Target, a bacterial peptidase C39-like domain-containing protein: MKPKISFSRVKQLTGSYCGPAVMQMLASSLGVSVYQETLVDACEARKTVMKEGISLIDLAKGLRKLNPDLIVWAKMDSKIEDIKEMLDFGYPVAVDWQGIFTEDEYGDEIWNRSDKLVSWWGKQMGEPVSVGEQGHYCIAVEINTNKGYLRFADPYGHYAGKDRFVALWEFEERWWDDRIDKDEKGKKKYVLENRLMFVVTKKGDKTPKKLGMVEV

Starting design, a 67-residue minibinder: MTALRRFVERHGLDVDADELRARIERADGIADQDERRRARVAVRDDLLELFGPDTFLVSEAMRAYRA

This is the structural model for those sequences.
Amino acid sequence: MKPKISFSRVKQLTGSYCGPAVMQMLASSLGVSVYQETLVDACEARKTVMKEGISLIDLAKGLRKLNPDLIVWAKMDSKIEDIKEMLDFGYPVAVDWQGIFTEDEYGDEIWNRSDKLVSWWGKQMGEPVSVGEQGHYCIAVEINTNKGYLRFADPYGHYAGKDRFVALWEFEERWWDDRIDKDEKGKKKYVLENRLMFVVTKKGDKTPKKLGMVEV
Amino acid sequence: MTALRRFVERHGLDVDADELRARIERADGIADQDERRRARVAVRDDLLELFGPDTFLVSEAMRAYRA
């Protein structure tokens, strides 16, 4: 018998807040209240979040500052089966992927920065571009291999509050992101986060470790 | 006459648009998915030198080559 996965679905407060929103939802699955703006401040990301979002490493640091009983576990180079296994144990599983965003809703312009920036540039250049290459955090709540879909709680705009379905083949094609880091000399560089998944537990819960995840 | 060439000209970038397109196409042509992703990230990392640390322009260039 599989445990039920229960958490509050929330909308990200603004364009680059998918990280704080996902952490709010993951914490809610444990009965813990986390507010997006408070987490941004705890991550010390107030000055950069609107431009760069917040990396998983910084989200984990901020979450620990707010509640040291919450532990973030991550796995890179994961497989669909890894997500399914965590879901079967009752953990909602967050992923970092290249999100699918629509261009047809003006209310989403703030959230879909890549499409909004491309649309603005398209007007300047006369050619809009419709393909979204924009890192995004969502929570996987179901994988159905027989029907070939993944079901998300997506905090973005009009998707929020209603689970959305994405074809597994398309998710697997998009299951990567990069983050901005600094090399040993302090210069910015892109670092690949390939097939990244993460969960949040309370201190003492070692299930993610037994399933191959590492503490962030 | 591509969007990538117009982008390079508009921003006065010191890069050959055809060479940049060829680099992106080589990365996209890698059969192994993990190697392909690493190659794409490497192209994006190289673009930071051209644009300074303007990550929005790097993302825009990666999208513009397809138009």

The site on the target centres on strand residues W176, D178, I180, K187 to L192, and N194. Around them lie K51, E52, E172 and E173 in helices, and E133, W175 and R195 in loops. All structures and changes in binding are computed, and none has been checked by experiment. Each step tests one mutation on the template, meaning the best design so far.

## Step 1: F56→E

F56→E, in binder helix 4, comes out far ahead in the prediction. The starting design has no reliably modelled position on the target, whereas the variant docks with E56 against target K51, forming a salt bridge. A carboxylate plausibly suits this lysine better than an aromatic ring does. E56 enters the template.

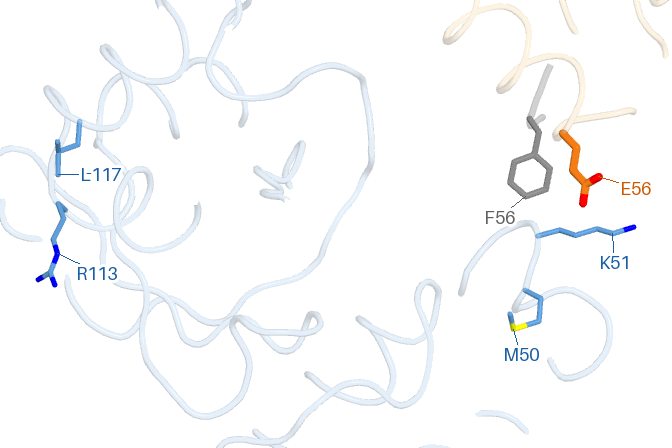
F56→E near target M50, K51, R113 and L117, with the old side chain gray, the new one orange and target residues blue. Each close-up shows one of several predicted models, with close polar atoms joined by dashes; some don't hold up in repeat predictions, and the text doesn't count them.

## Step 2: Q33→Y

Q33→Y, in helix 3, is predicted to weaken binding greatly. Q33 hydrogen bonds to the backbone of target E172; with tyrosine, the binder's placement becomes uncertain. The ring may be too bulky for the space the amide occupies. The template keeps Q33.

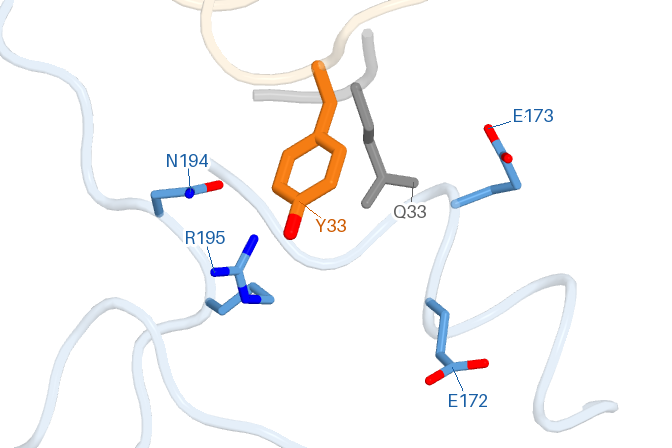
Q33→Y, overlaid on the template's pose, with target E172, E173, N194 and R195.

## Step 3: D45→Y

With D45→Y, also in helix 3, the design falls far behind in the prediction. D45 lies against target K189 and Y190 and hydrogen bonds to the Y190 backbone. The variant has no dependable docking, perhaps because a large ring cannot reproduce that short polar contact. D45 stays.

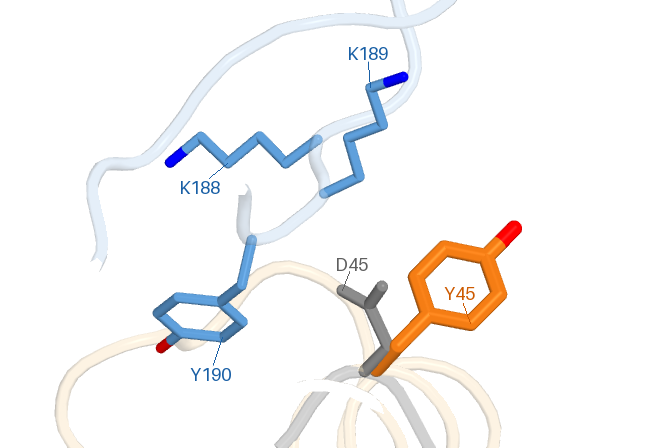
D45→Y, overlaid on the template's pose, with target K188, K189 and Y190.

## Step 4: D45→P

D45→P sharply weakens predicted binding and is dropped. No convincing complex emerges. Proline has no polar group to replace the aspartate's hydrogen bond to the target Y190 backbone, and it may also distort helix 3.

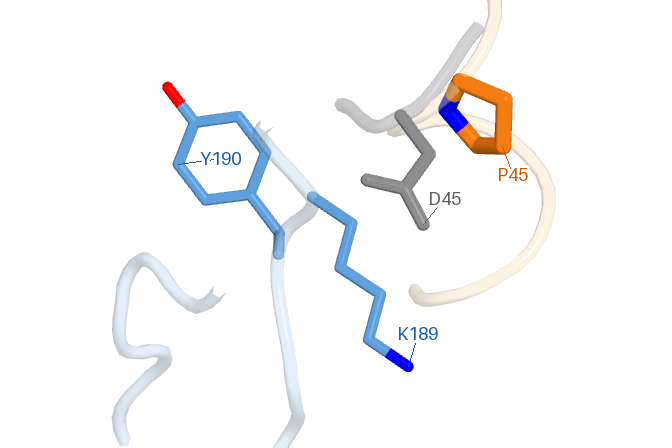
D45→P, overlaid on the template's pose, with target K189 and Y190.

## Step 5: R37→D

R37→D, in helix 3, comes out far behind in the prediction. R37 hydrogen bonds to target N194 and to the backbone of E172, E173 and W175. It also rests on target W176 and L192, although its charge sits close to R195. With aspartate the docking is unresolved, possibly because the acid is repelled by target E172 and E173. The template is unchanged.

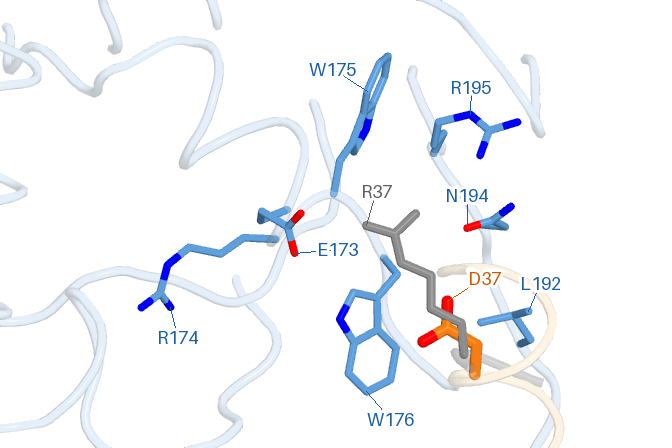
R37→D, overlaid on the template's pose, with target E173, W175, W176, L192, N194 and R195.

## Step 6: R38→E

The prediction puts R38→E, one position along helix 3, far behind. R38 only grazes target L192, yet the variant cannot be placed reliably, so direct contacts do not explain the result. Reversing the charge could upset the binder's own electrostatics or its approach to the target. R38 remains.

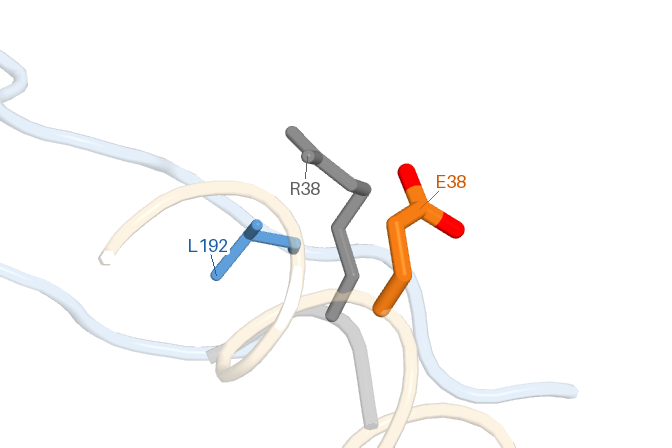
R38→E, overlaid on the template's pose, with target L192.

## Step 7: R44→Y

R44→Y, in helix 3, is predicted to weaken binding. Both side chains lie against target D178 and Y190, but only arginine forms a salt bridge with D178. Packing alone apparently does not make up for the charge pair, and the template retains R44.

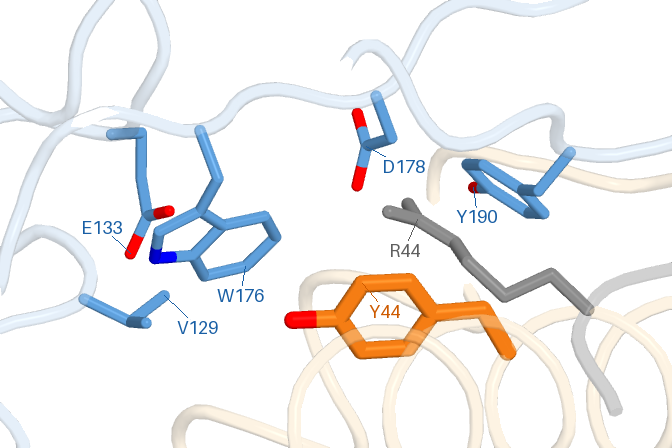
R44→Y with target E133, W176, D178 and Y190.

## Step 8: D45→N

D45→N comes out ahead in the prediction. Like aspartate, asparagine touches target K189 and Y190 and hydrogen bonds to the Y190 backbone, while binder V41 loses its contact with target V191. These contacts do not account for the gain. One possibility is that a neutral amide, able both to donate and to accept hydrogen bonds, is easier to bury against a strand than a carboxylate. N45 joins E56 in the template.

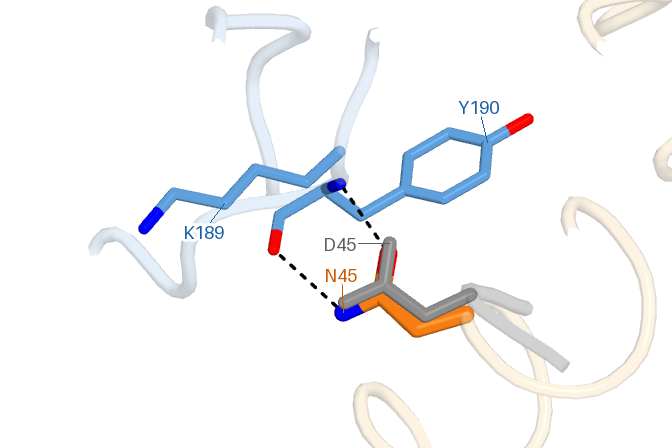
D45→N with target K189 and Y190.

## Step 9: V41→R

Predicted binding weakens greatly with V41→R, in helix 3. V41 sits against target Y190 and L192, and the arginine variant has no well-defined binding position. A long, charged side chain probably fits poorly on this hydrophobic patch. V41 is kept.

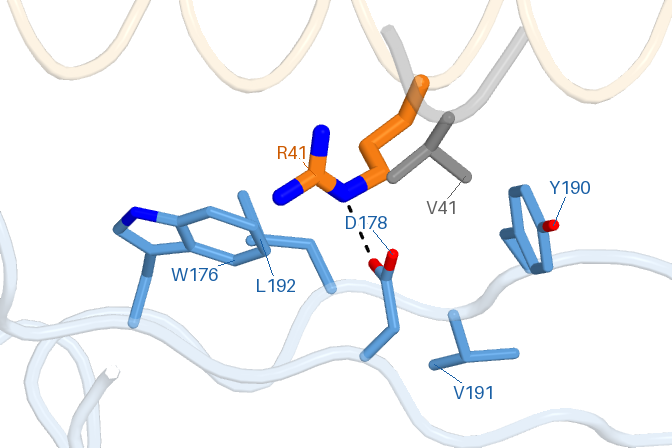
V41→R with target W176, D178, Y190, V191 and L192.

## Step 10: R63→F

R63→F, in helix 4, ends up behind in the prediction and is set aside. Arginine brushes target S114, and phenylalanine makes similarly faint contact with target L117. Such marginal contacts offer no clear reason for the loss.

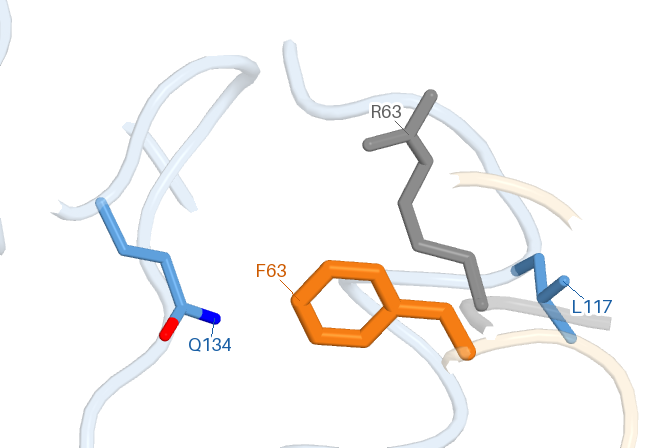
R63→F with target L117 and Q134, the old binder overlaid on the new pose.

## Step 11: T55→Y

T55→Y, in helix 4, is predicted to weaken binding by a wide margin. Threonine rests against target I180 and Y190; tyrosine touches both and reaches K188 as well. The extra contact does not explain a loss, though the larger ring may be awkward to accommodate here. T55 stays.

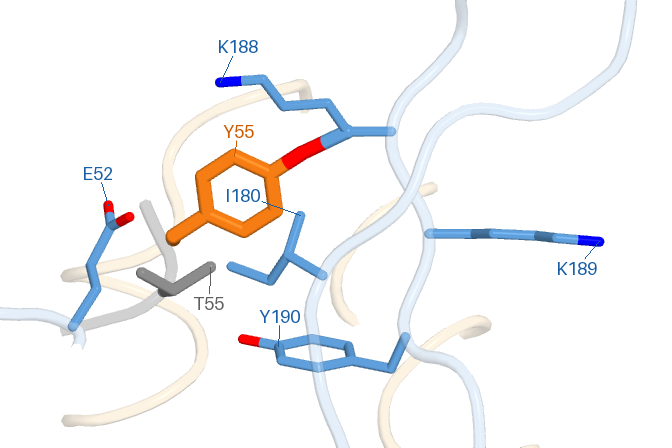
T55→Y with target E52, I180, K188 and Y190.

## Step 12: R66→I

R66→I, near the end of helix 4, comes out behind in the prediction. A salt bridge with target E133 gives way to packing against target V131. The hydrophobic contact seems to be worth less than the charge pair, and R66 remains.

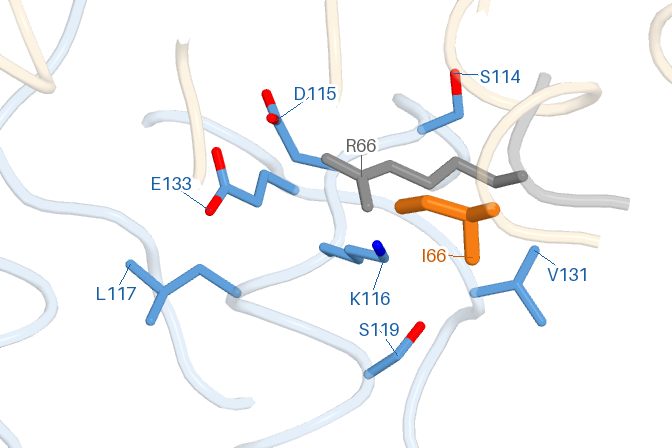
R66→I with target L117, V131 and E133.

## Step 13: R37→D

R37→D, now on the template carrying N45, again lands far behind in the prediction. Here R37 hydrogen bonds to target N194 and the backbone of E172 and E173, and lies against W176 and L192. Aspartate once more leaves the docking uncertain, so removing a negative charge at binder position 45 does not rescue it. The mutation is dropped.

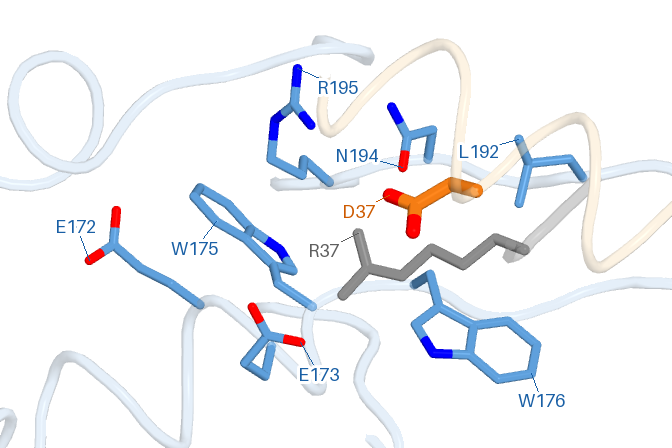
R37→D with target E172, E173, W176, L192, N194 and R195.

## Step 14: V58→L

V58→L, in helix 4, greatly weakens predicted binding. Valine packs against target Y190, which leucine hardly reaches. The binder shifts, losing the hydrogen bond from Q33 to target E173, the salt bridge from R40 to target E133, and the contact of T55 with target I180. Even one extra carbon appears to disturb how the helices sit. The template keeps V58.

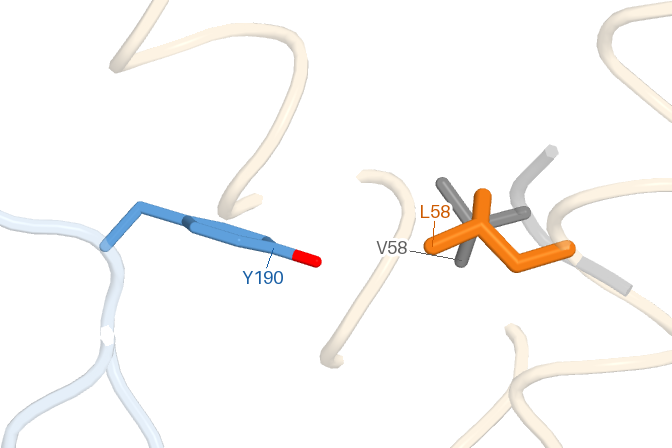
V58→L with target Y190, the old binder overlaid on the new pose.

## Step 15: R37→N

R37→N is predicted to strengthen binding. Asparagine keeps the contacts with target W176 and L192 and the hydrogen bond to N194. It gives up the backbone bonds to target E172 and E173, but no longer places a positive charge beside R195. Elsewhere, binder R38, V41 and R44 gain contacts with target L192, V191 and W176 respectively, while Q33 loses its bond to target E173 and R40 its salt bridge with target E133.

Less repulsion and closer packing may outweigh those losses. Since the similarly sized aspartate fares so poorly, the neutral amide seems to matter as well as the length. N37 enters the template.

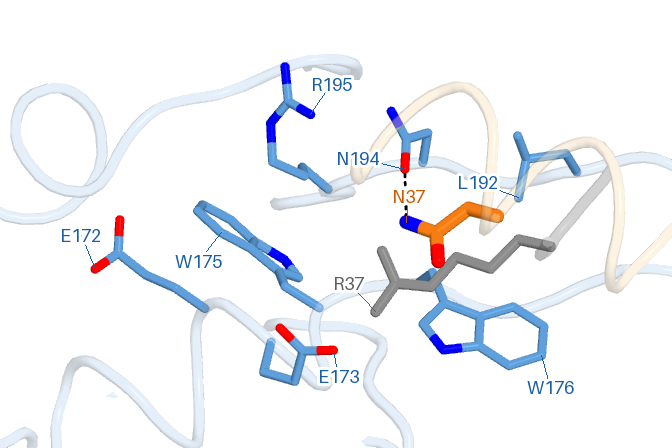
R37→N with target E172, E173, W176, L192, N194 and R195.

## Step 16: V58→F

With V58→F, the design comes out far behind in the prediction. Phenylalanine still lies against target Y190, but the binder moves: T55 parts from target I180 and Y190, and E56 from target K51. As with leucine, added bulk probably displaces helix 4. V58 stays.

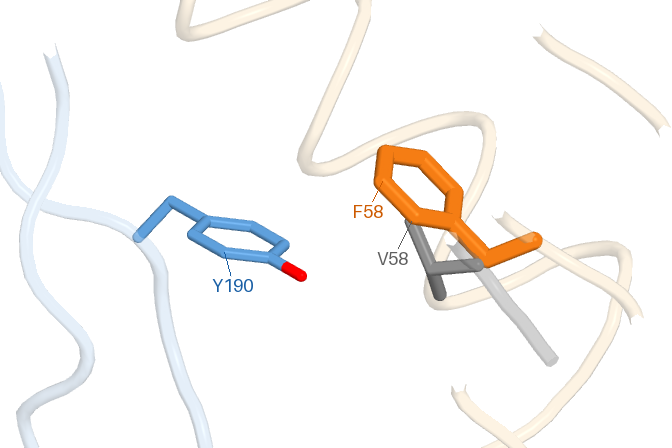
V58→F with target Y190.

## Step 17: Q33→S

Q33→S comes out about level in the prediction. The hydrogen bond to the target E172 backbone disappears, serine just skims target R195, and binder R38 loses its packing against target L192. That bond thus seems dispensable, which points to bulk as the likelier problem with tyrosine. The template retains Q33.

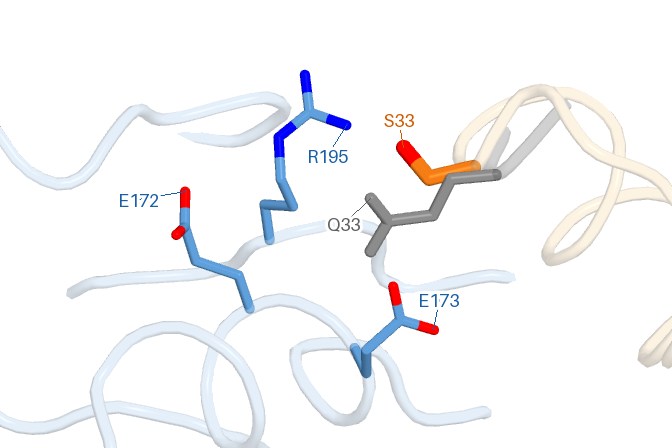
Q33→S with target E172, E173 and R195.

## Final design

The best design in the series carries R37→N/D45→N/F56→E and comes out far ahead of the start in the prediction, with a confidently modelled interface.

Final sequence: MTALRRFVERHGLDVDADELRARIERADGIADQDERNRARVAVRNDLLELFGPDTELVSEAMRAYRA

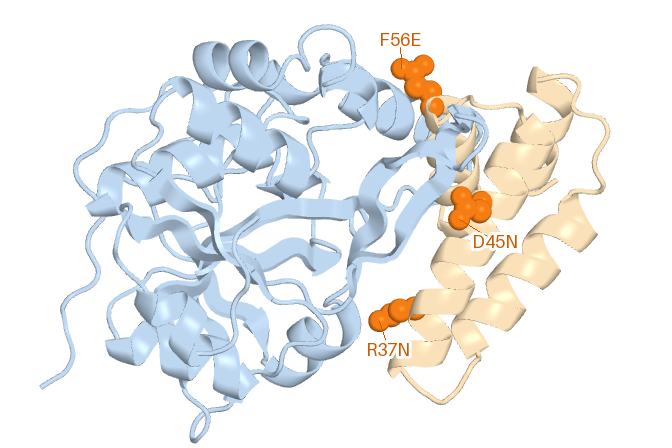
The final complex, with the target pale blue, the binder pale orange and side chains that differ from the start as orange spheres.

## What the target wants

The predictions favor a binder that lays helix 3 across target W176, Y190 and L192. Compact V41 touches all three, flanked by two neutral amides: N37 hydrogen bonds to target N194, and N45 to the target Y190 backbone. Binder R38, R40 and L48 extend the packing. From helix 4, the small, beta-branched T55 and V58 close in on target Y190, with T55 also meeting I180.

Around this centre, the predictions favor complementary charges: R44 with target D178, R66 with target E133, and E56 beside target K51, although that last pair shows only packing in the final model. Binder D34 and R36 form salt bridges with target R195 and E173 respectively, but no step tests them. Position 33 accepts glutamine or serine.

The changes to avoid, by the same predictions, are added bulk at binder positions 33, 55 and 58, arginine at 41, tyrosine or proline at 45, and acids at 37 and 38. Aromatic or hydrophobic replacements for the arginines at 44, 63 and 66 also come out behind, as does phenylalanine in place of glutamate at 56.